Scientist: The target is the bacterial quinol monooxygenase YgiN: MVKLAILAKLEAKPGKENELAELLINALPLVQQELGTVSWYALKLGPTTFGIFDTFESEESRQTHLSGKLVAALMSAADDLFEPEPSIELAEIIAFK

The starting nanobody, numbered sequentially along its chain: QVQLVESGGGLVRTGGSLRLSCAASGSKSRYLLFKWYRQAPGLQREWIATILFNGVVDYASSVEGRFTGSRENEETVYLYLNNLEPEDTAVYYCEVFNMSTLESYWGQGTQVTVSS

Predicted starting complex, target first:
Amino acid sequence: MVKLAILAKLEAKPGKENELAELLINALPLVQQELGTVSWYALKLGPTTFGIFDTFESEESRQTHLSGKLVAALMSAADDLFEPEPSIELAEIIAFK
Amino acid sequence: QVQLVESGGGLVRTGGSLRLSCAASGSKSRYLLFKWYRQAPGLQREWIATILFNGVVDYASSVEGRFTGSRENEETVYLYLNNLEPEDTAVYYCEVFNMSTLESYWGQGTQVTVSS
């Protein structure tokens, strides 16, 4: 039963939109190795704006995700692909299906 | 080379407050997490809070509502310990974690002792 989530928003630098999209698509195998990440969605919210929504059953699983290889791949690319720095919101899930 | 200095520990009475600080130097990354842990004698180290690069703080349920984390700048964070109980007696450790490289560095720890 999921209890916790992360909402992240990523704004691509001009001309980097397709590269950011490809990074998110190609990152899927990394997050699939994270047993504690129950759901993970990479979202296109607009021409230059992307999001990530993911869900967890515990604080431990969320902490593991934040220190994991998927997040490392994104942060390693951040200075080249994003401006401004990513928006990250930690959330409690109050209803789900 | 990252170097960490924790400070702010000490002896306080039950119900008292302390401010711990963790100062990192030598990092070239702006995507650092600061994590607070504590360890009482004979027990396993317990995660208690993580402070993200944007100042957002995640708390363990055991301390939520009593402890408050804040980020002063890219290299310094604080942990405010309020309404302390004898059970909060422990060595408090700061870990700085580089989200890009997955490297972590640990401080030496600062002792917090809560007397009745």

All structures and binding effects here are computed rather than measured.

Where does the first trial, Leu52→Ala in CDR2, land relative to the starting design?

Colleague: Far below it in predicted binding. Leu52 packs against the target's strand residues Ile88 and Leu90, while the variant has no reliable pose. Alanine is probably too short to cover that hydrophobic patch.

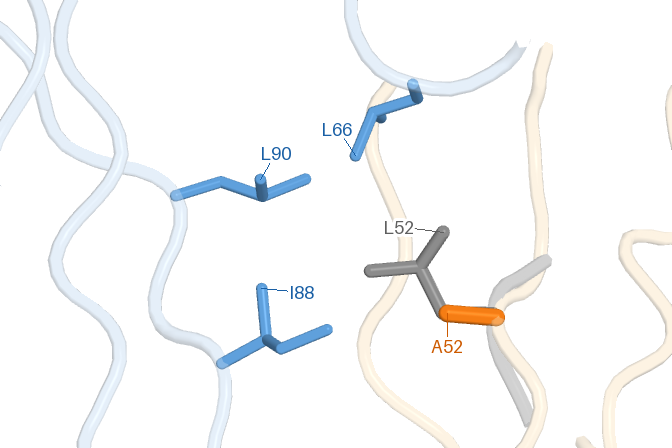
Leu52→Ala near target Leu66, Ile88 and Leu90, with the old side chain gray, the new one orange and target residues blue. Throughout, dashed lines are the polar contacts of just the one model drawn; some don't hold up in repeat predictions, and the text doesn't count them.

Scientist: Does Tyr31→Phe in CDR1, together with Leu52→Ile, make a weaker binder?

Colleague: Yes, much weaker, the prediction says. Tyr31 ordinarily lies against the target's Met75, Ala78, Glu85 and Pro86. One edit removes a hydroxyl and the other shifts a branch, but with no dependable pose, neither can be singled out.

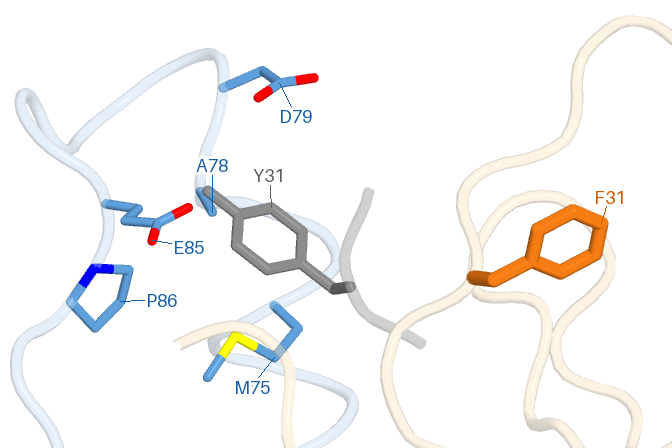
Tyr31→Phe, laid onto the earlier design's pose, near target Met75, Ala78, Glu85 and Pro86.

Scientist: Does binding get worse or better with Val56→Tyr in CDR2?

Colleague: Much worse, most likely. Val56 rests on the target's Leu90, and the variant finds no convincing placement. A large ring may not fit there.

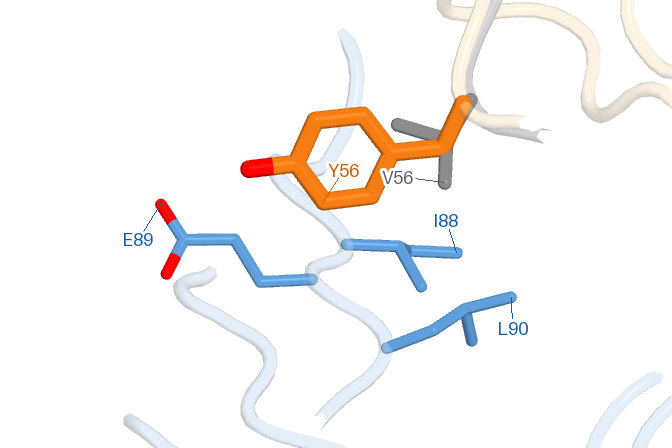
Val56→Tyr near target Ile88, Glu89 and Leu90.

Scientist: Where does Asp58→Glu in CDR2, with Ser100→Leu in CDR3, land?

Colleague: Far lower in the predictions, without a trustworthy pose. Asp58 forms a salt bridge with the target's Arg62, hydrogen-bonds to Gln63 and touches Leu90, but sits near like-charged Glu59. Ser100 hydrogen-bonds to the target's Met75 and Ser76. Both replacements are larger, so either might crowd the interface.

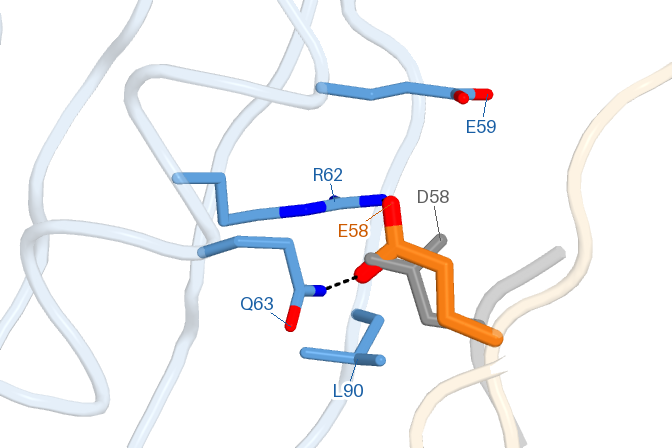
Asp58→Glu near target Glu59, Arg62, Gln63 and Leu90.

Scientist: Do Ser100→Ala and Leu102→Arg, both in CDR3, weaken binding?

Colleague: No, it is predicted to be much stronger, and this becomes the working design. Ala100 gives up the hydrogen bond to the target's Met75 backbone, but keeps the packing there and its own backbone bond to Ser76. Where Leu102 touches only the target's Ala72, Arg102 also lies along Gly68 and Lys69 and hydrogen-bonds to Ser67's backbone. That longer reach plausibly helps, though the edits share the credit.

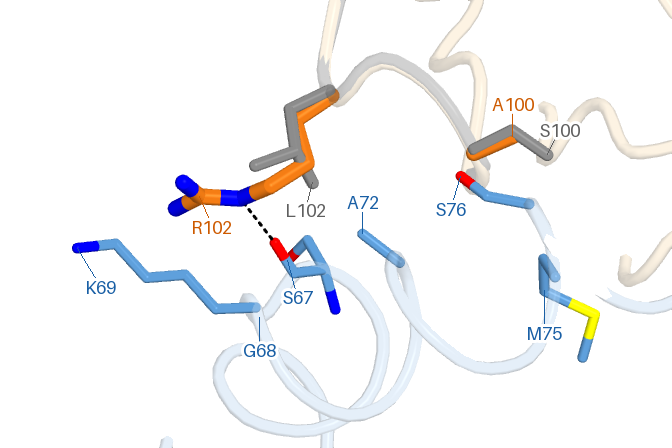
Leu102→Arg and Ser100→Ala near target Ser67, Gly68, Lys69, Ala72, Met75 and Ser76.

Scientist: Is binding worse or better with Phe53→Leu and Asn54→Met in CDR2?

Colleague: Far worse, by prediction, with no credible pose. Phe53's ring spans the target's Met75, Glu85 and Ile88, and Asn54 hydrogen-bonds to Ile88's backbone. Losing either the ring or the amide could be responsible.

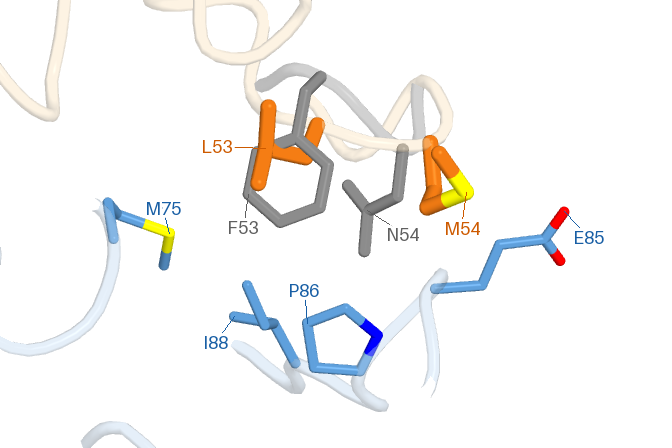
Phe53→Leu and Asn54→Met near target Met75, Glu85, Pro86 and Ile88.

Scientist: Where does Asn54→Tyr with Ala100→Met land relative to the working design?

Colleague: Far below it, as modelled, and the pose is unresolved. The amide that bonds to the target's Ile88 goes again, and a long side chain replaces the methyl against its Met75. Either could disturb the fit.

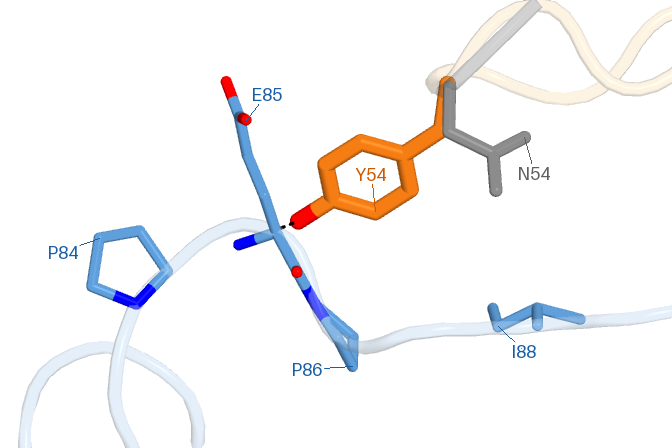
Asn54→Tyr near target Pro84, Glu85, Pro86 and Ile88.

Scientist: Do Leu52→Phe and Asp58→Ser make a weaker binder?

Colleague: Yes, weaker in the model. Phe52 keeps the target's Leu90 but trades Ile88 for Leu66. Ser58 loses the target's Arg62 and Leu90, hydrogen-bonding to Glu59 and Gln63. The binder's Lys35 gains a bond to target Ser67, but the new contacts apparently don't offset the losses.

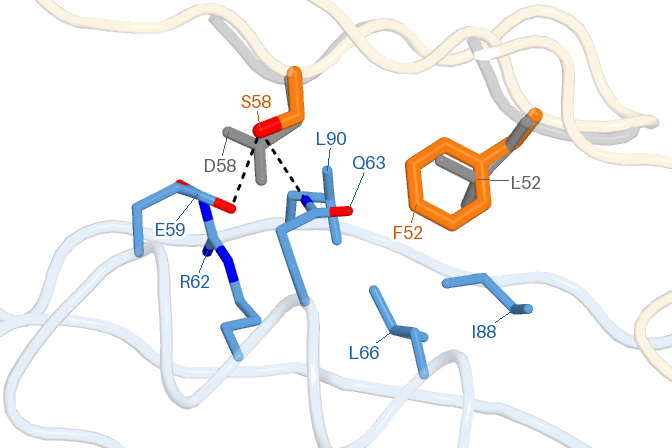
Asp58→Ser and Leu52→Phe near target Glu59, Arg62, Gln63, Leu66, Ile88 and Leu90.

Scientist: Does binding get worse or better with Val57→Thr in CDR2?

Colleague: Most likely neither, so the working design stays. Val57 only grazes the target's Leu90, and the similarly shaped threonine makes no lasting contact.

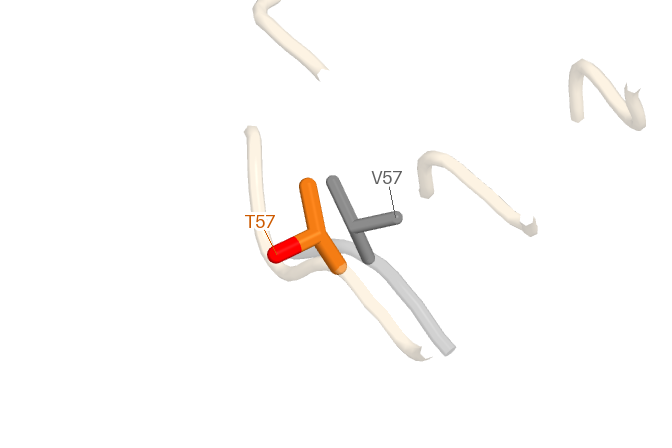
Val57→Thr, with no target residue close enough to be drawn.

Scientist: Where does Leu52→Ile land on its own?

Colleague: Above the working design in predicted binding, and it is carried forward. Ile52 still covers the target's Ile88 and Leu90, while the binder's Leu33 gains packing on target Leu66. The shifted branch may seat the surfaces better. This casts suspicion on Tyr31→Phe in the earlier pair, although CDR3 has changed since.

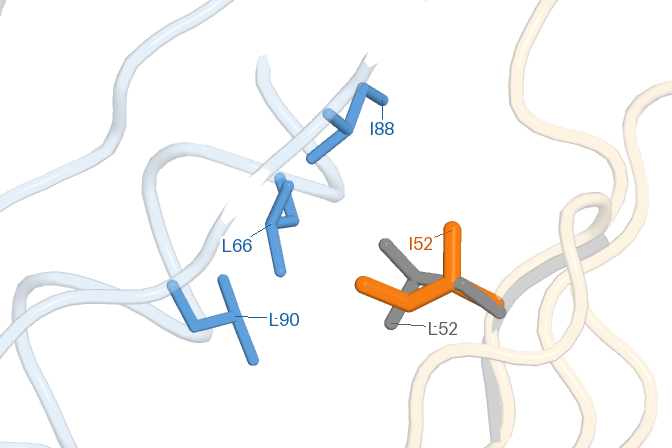
Leu52→Ile near target Leu66, Ile88 and Leu90.

Scientist: Does Tyr31→His weaken binding?

Colleague: Yes, greatly, according to the prediction. Of tyrosine's four target partners, the smaller, more polar histidine keeps only Met75. The binder's Leu33 also leaves target Leu66, and its Glu64 approaches like-charged target Glu59, suggesting the whole nanobody shifts.

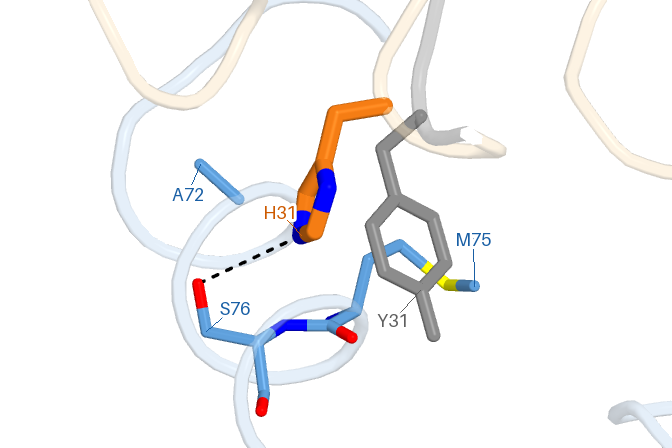
Tyr31→His, with the old binder laid onto the new pose, near target Ala72, Met75 and Ser76.

Scientist: Is binding worse or better with Leu32→Tyr in CDR1 plus Asp58→Ser?

Colleague: Better, most likely, and both edits join the working design. Ser58 keeps the hydrogen bond to the target's Gln63 and gives up Arg62 and Leu90, but also removes a negative charge beside Glu59. That relief may help, yet serine also appears in an earlier losing pair. Neither Leu32 nor Tyr32 steadily touches the target, so contacts can't explain that edit's share.

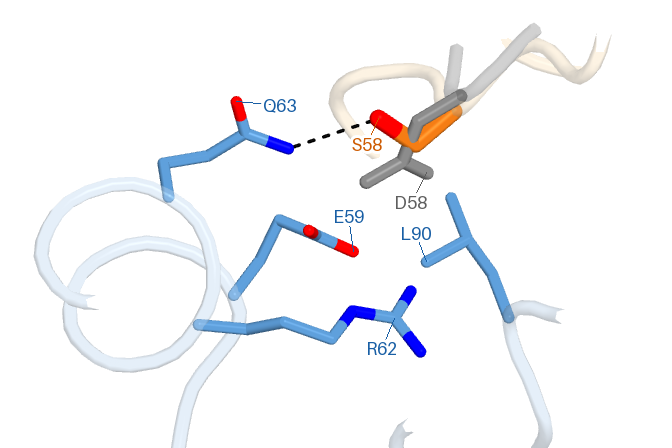
Asp58→Ser near target Glu59, Arg62, Gln63 and Leu90.

Scientist: Where does Arg30→Lys in CDR1 land?

Colleague: On par in the predictions, and it isn't kept. Arg30 forms salt bridges with the target's Asp79 and Glu83, whereas lysine merely brushes Glu85. Those bridges may contribute little overall.

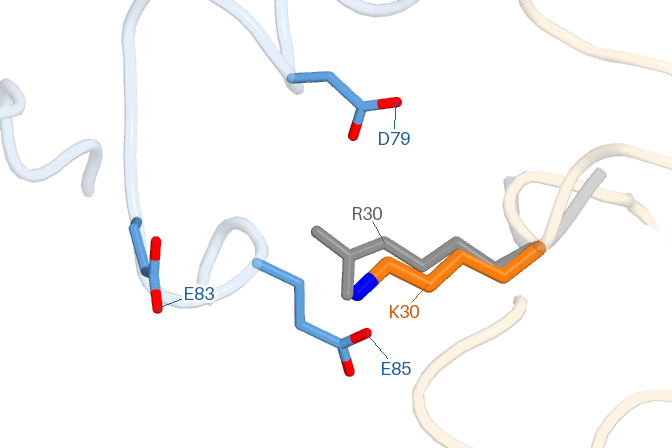
Arg30→Lys near target Asp79, Glu83 and Glu85.

Scientist: Does Leu33→Met in CDR1 make a weaker binder?

Colleague: No, predicted binding is about unchanged, and leucine stays. Methionine keeps the target's Leu66 and adds Ser67, so either hydrophobic side chain seems to serve.

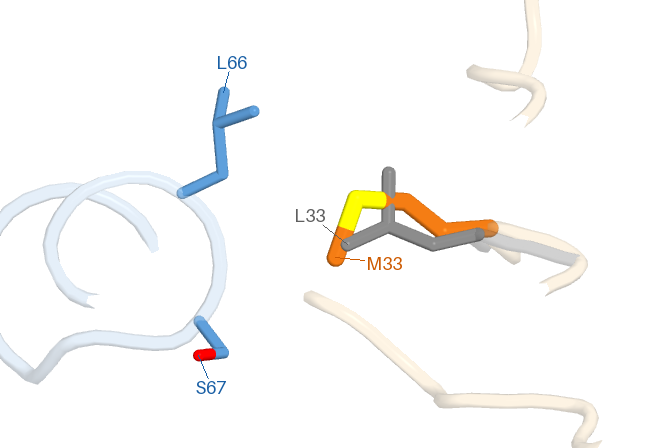
Leu33→Met near target Leu66 and Ser67.

Scientist: Does binding get worse or better with Ile52→Leu and Ala100→Arg?

Colleague: Much worse, most likely. Leu52 retains the target's Ile88 and Leu90, and Arg100 adds a salt bridge to its Asp79 and a hydrogen bond to Met75's backbone. However, the binder's Tyr31 loses target Glu85 and Pro86, and its Leu33 loses target Leu66. Arginine's bulk may displace that packing, though undoing the helpful isoleucine probably costs something too.

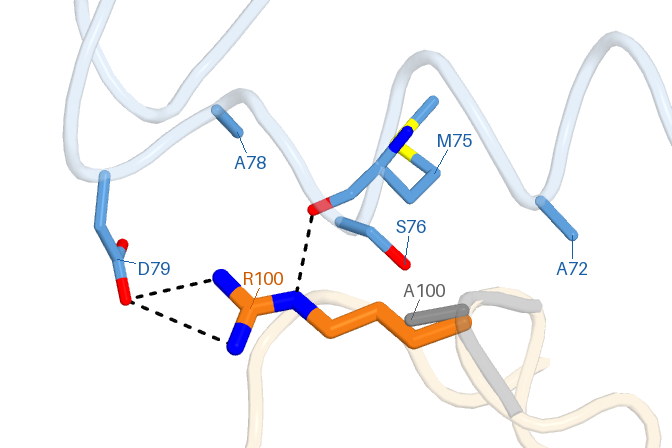
Ala100→Arg near target Ala72, Met75, Ser76, Ala78 and Asp79.

Scientist: Where does Tyr31→His land now that the binder carries Tyr32 and Ser58?

Colleague: Far below the working design again, as computed. His31 packs on the target's Met75 and bonds to its backbone, but loses Ala78, Glu85 and Pro86. The binder's Arg30 gains target Pro84, while its Leu33 and Phe53 lose target Leu66 and Met75 respectively. One hydrogen bond seems a poor substitute for tyrosine's broad packing.

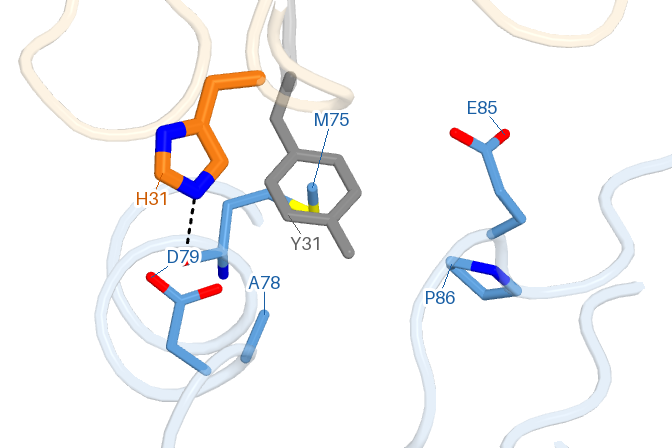
Tyr31→His near target Met75, Ala78, Asp79, Glu85 and Pro86.

Scientist: Does Phe53→His, with Phe97→Asn in CDR3, weaken binding?

Colleague: Yes, the model has it far weaker. His53 keeps the target's Glu85 and Ile88 and bonds to Pro86's backbone, but loses Met75. Phe97 packs on target Ser67, which Asn97 scarcely reaches. The binder's Tyr31 trades target Glu85 and Pro86 for a bond to Asp79, and target Gln63 loses its bond to the binder's Ser58 while gaining packing from Thr50. Either ring's loss could loosen the fit.

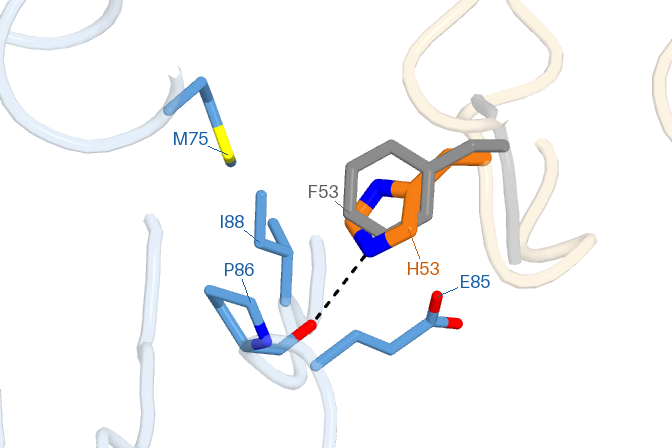
Phe53→His near target Met75, Glu85, Pro86 and Ile88.

Scientist: Which design is best overall?

Colleague: The one carrying Leu32→Tyr, Leu52→Ile, Asp58→Ser, Ser100→Ala and Leu102→Arg. It has a confidently modelled interface and far better predicted binding than the start: QVQLVESGGGLVRTGGSLRLSCAASGSKSRYYLFKWYRQAPGLQREWIATIIFNGVVSYASSVEGRFTGSRENEETVYLYLNNLEPEDTAVYYCEVFNMATRESYWGQGTQVTVSS

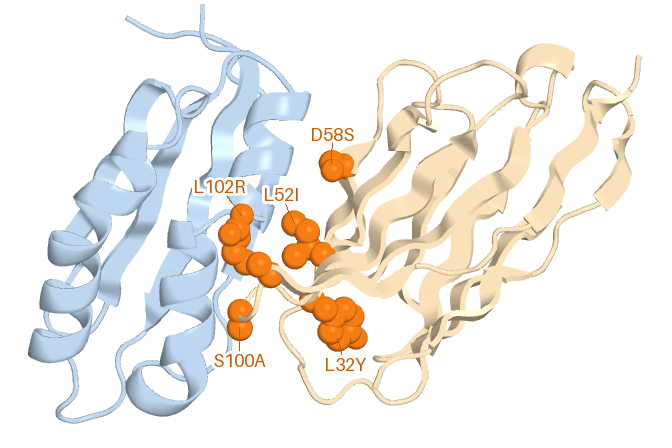
The final complex, target pale blue and binder pale orange, with side chains that differ from the start as orange spheres.

Scientist: What does this target want from a binder?

Colleague: The predictions favor broad packing around the target's Met75, Glu85 and Pro86, supplied by the binder's Tyr31 with Phe53 alongside. The target's Ile88 and Leu90 suit medium, branched hydrophobic side chains, namely Ile52 and Val56, with Asn54 bonding to the strand backbone. Target Leu66 accepts leucine or methionine at binder position 33.

On evidence from paired edits, they also favor a small residue at binder position 100, arginine at 102 reaching from target Ser67 to Ala72, Phe97 against that same serine, and a neutral Ser58, accompanied by Tyr32, bonding to target Gln63. Binder positions 30 and 57 tolerate conservative edits.

They weigh against histidine at 31, alanine at 52, tyrosine at 56 and, less certainly, replacing Phe53 or Asn54 or adding bulk at 100. Here, a new salt bridge or hydrogen bond does not appear to repay lost packing.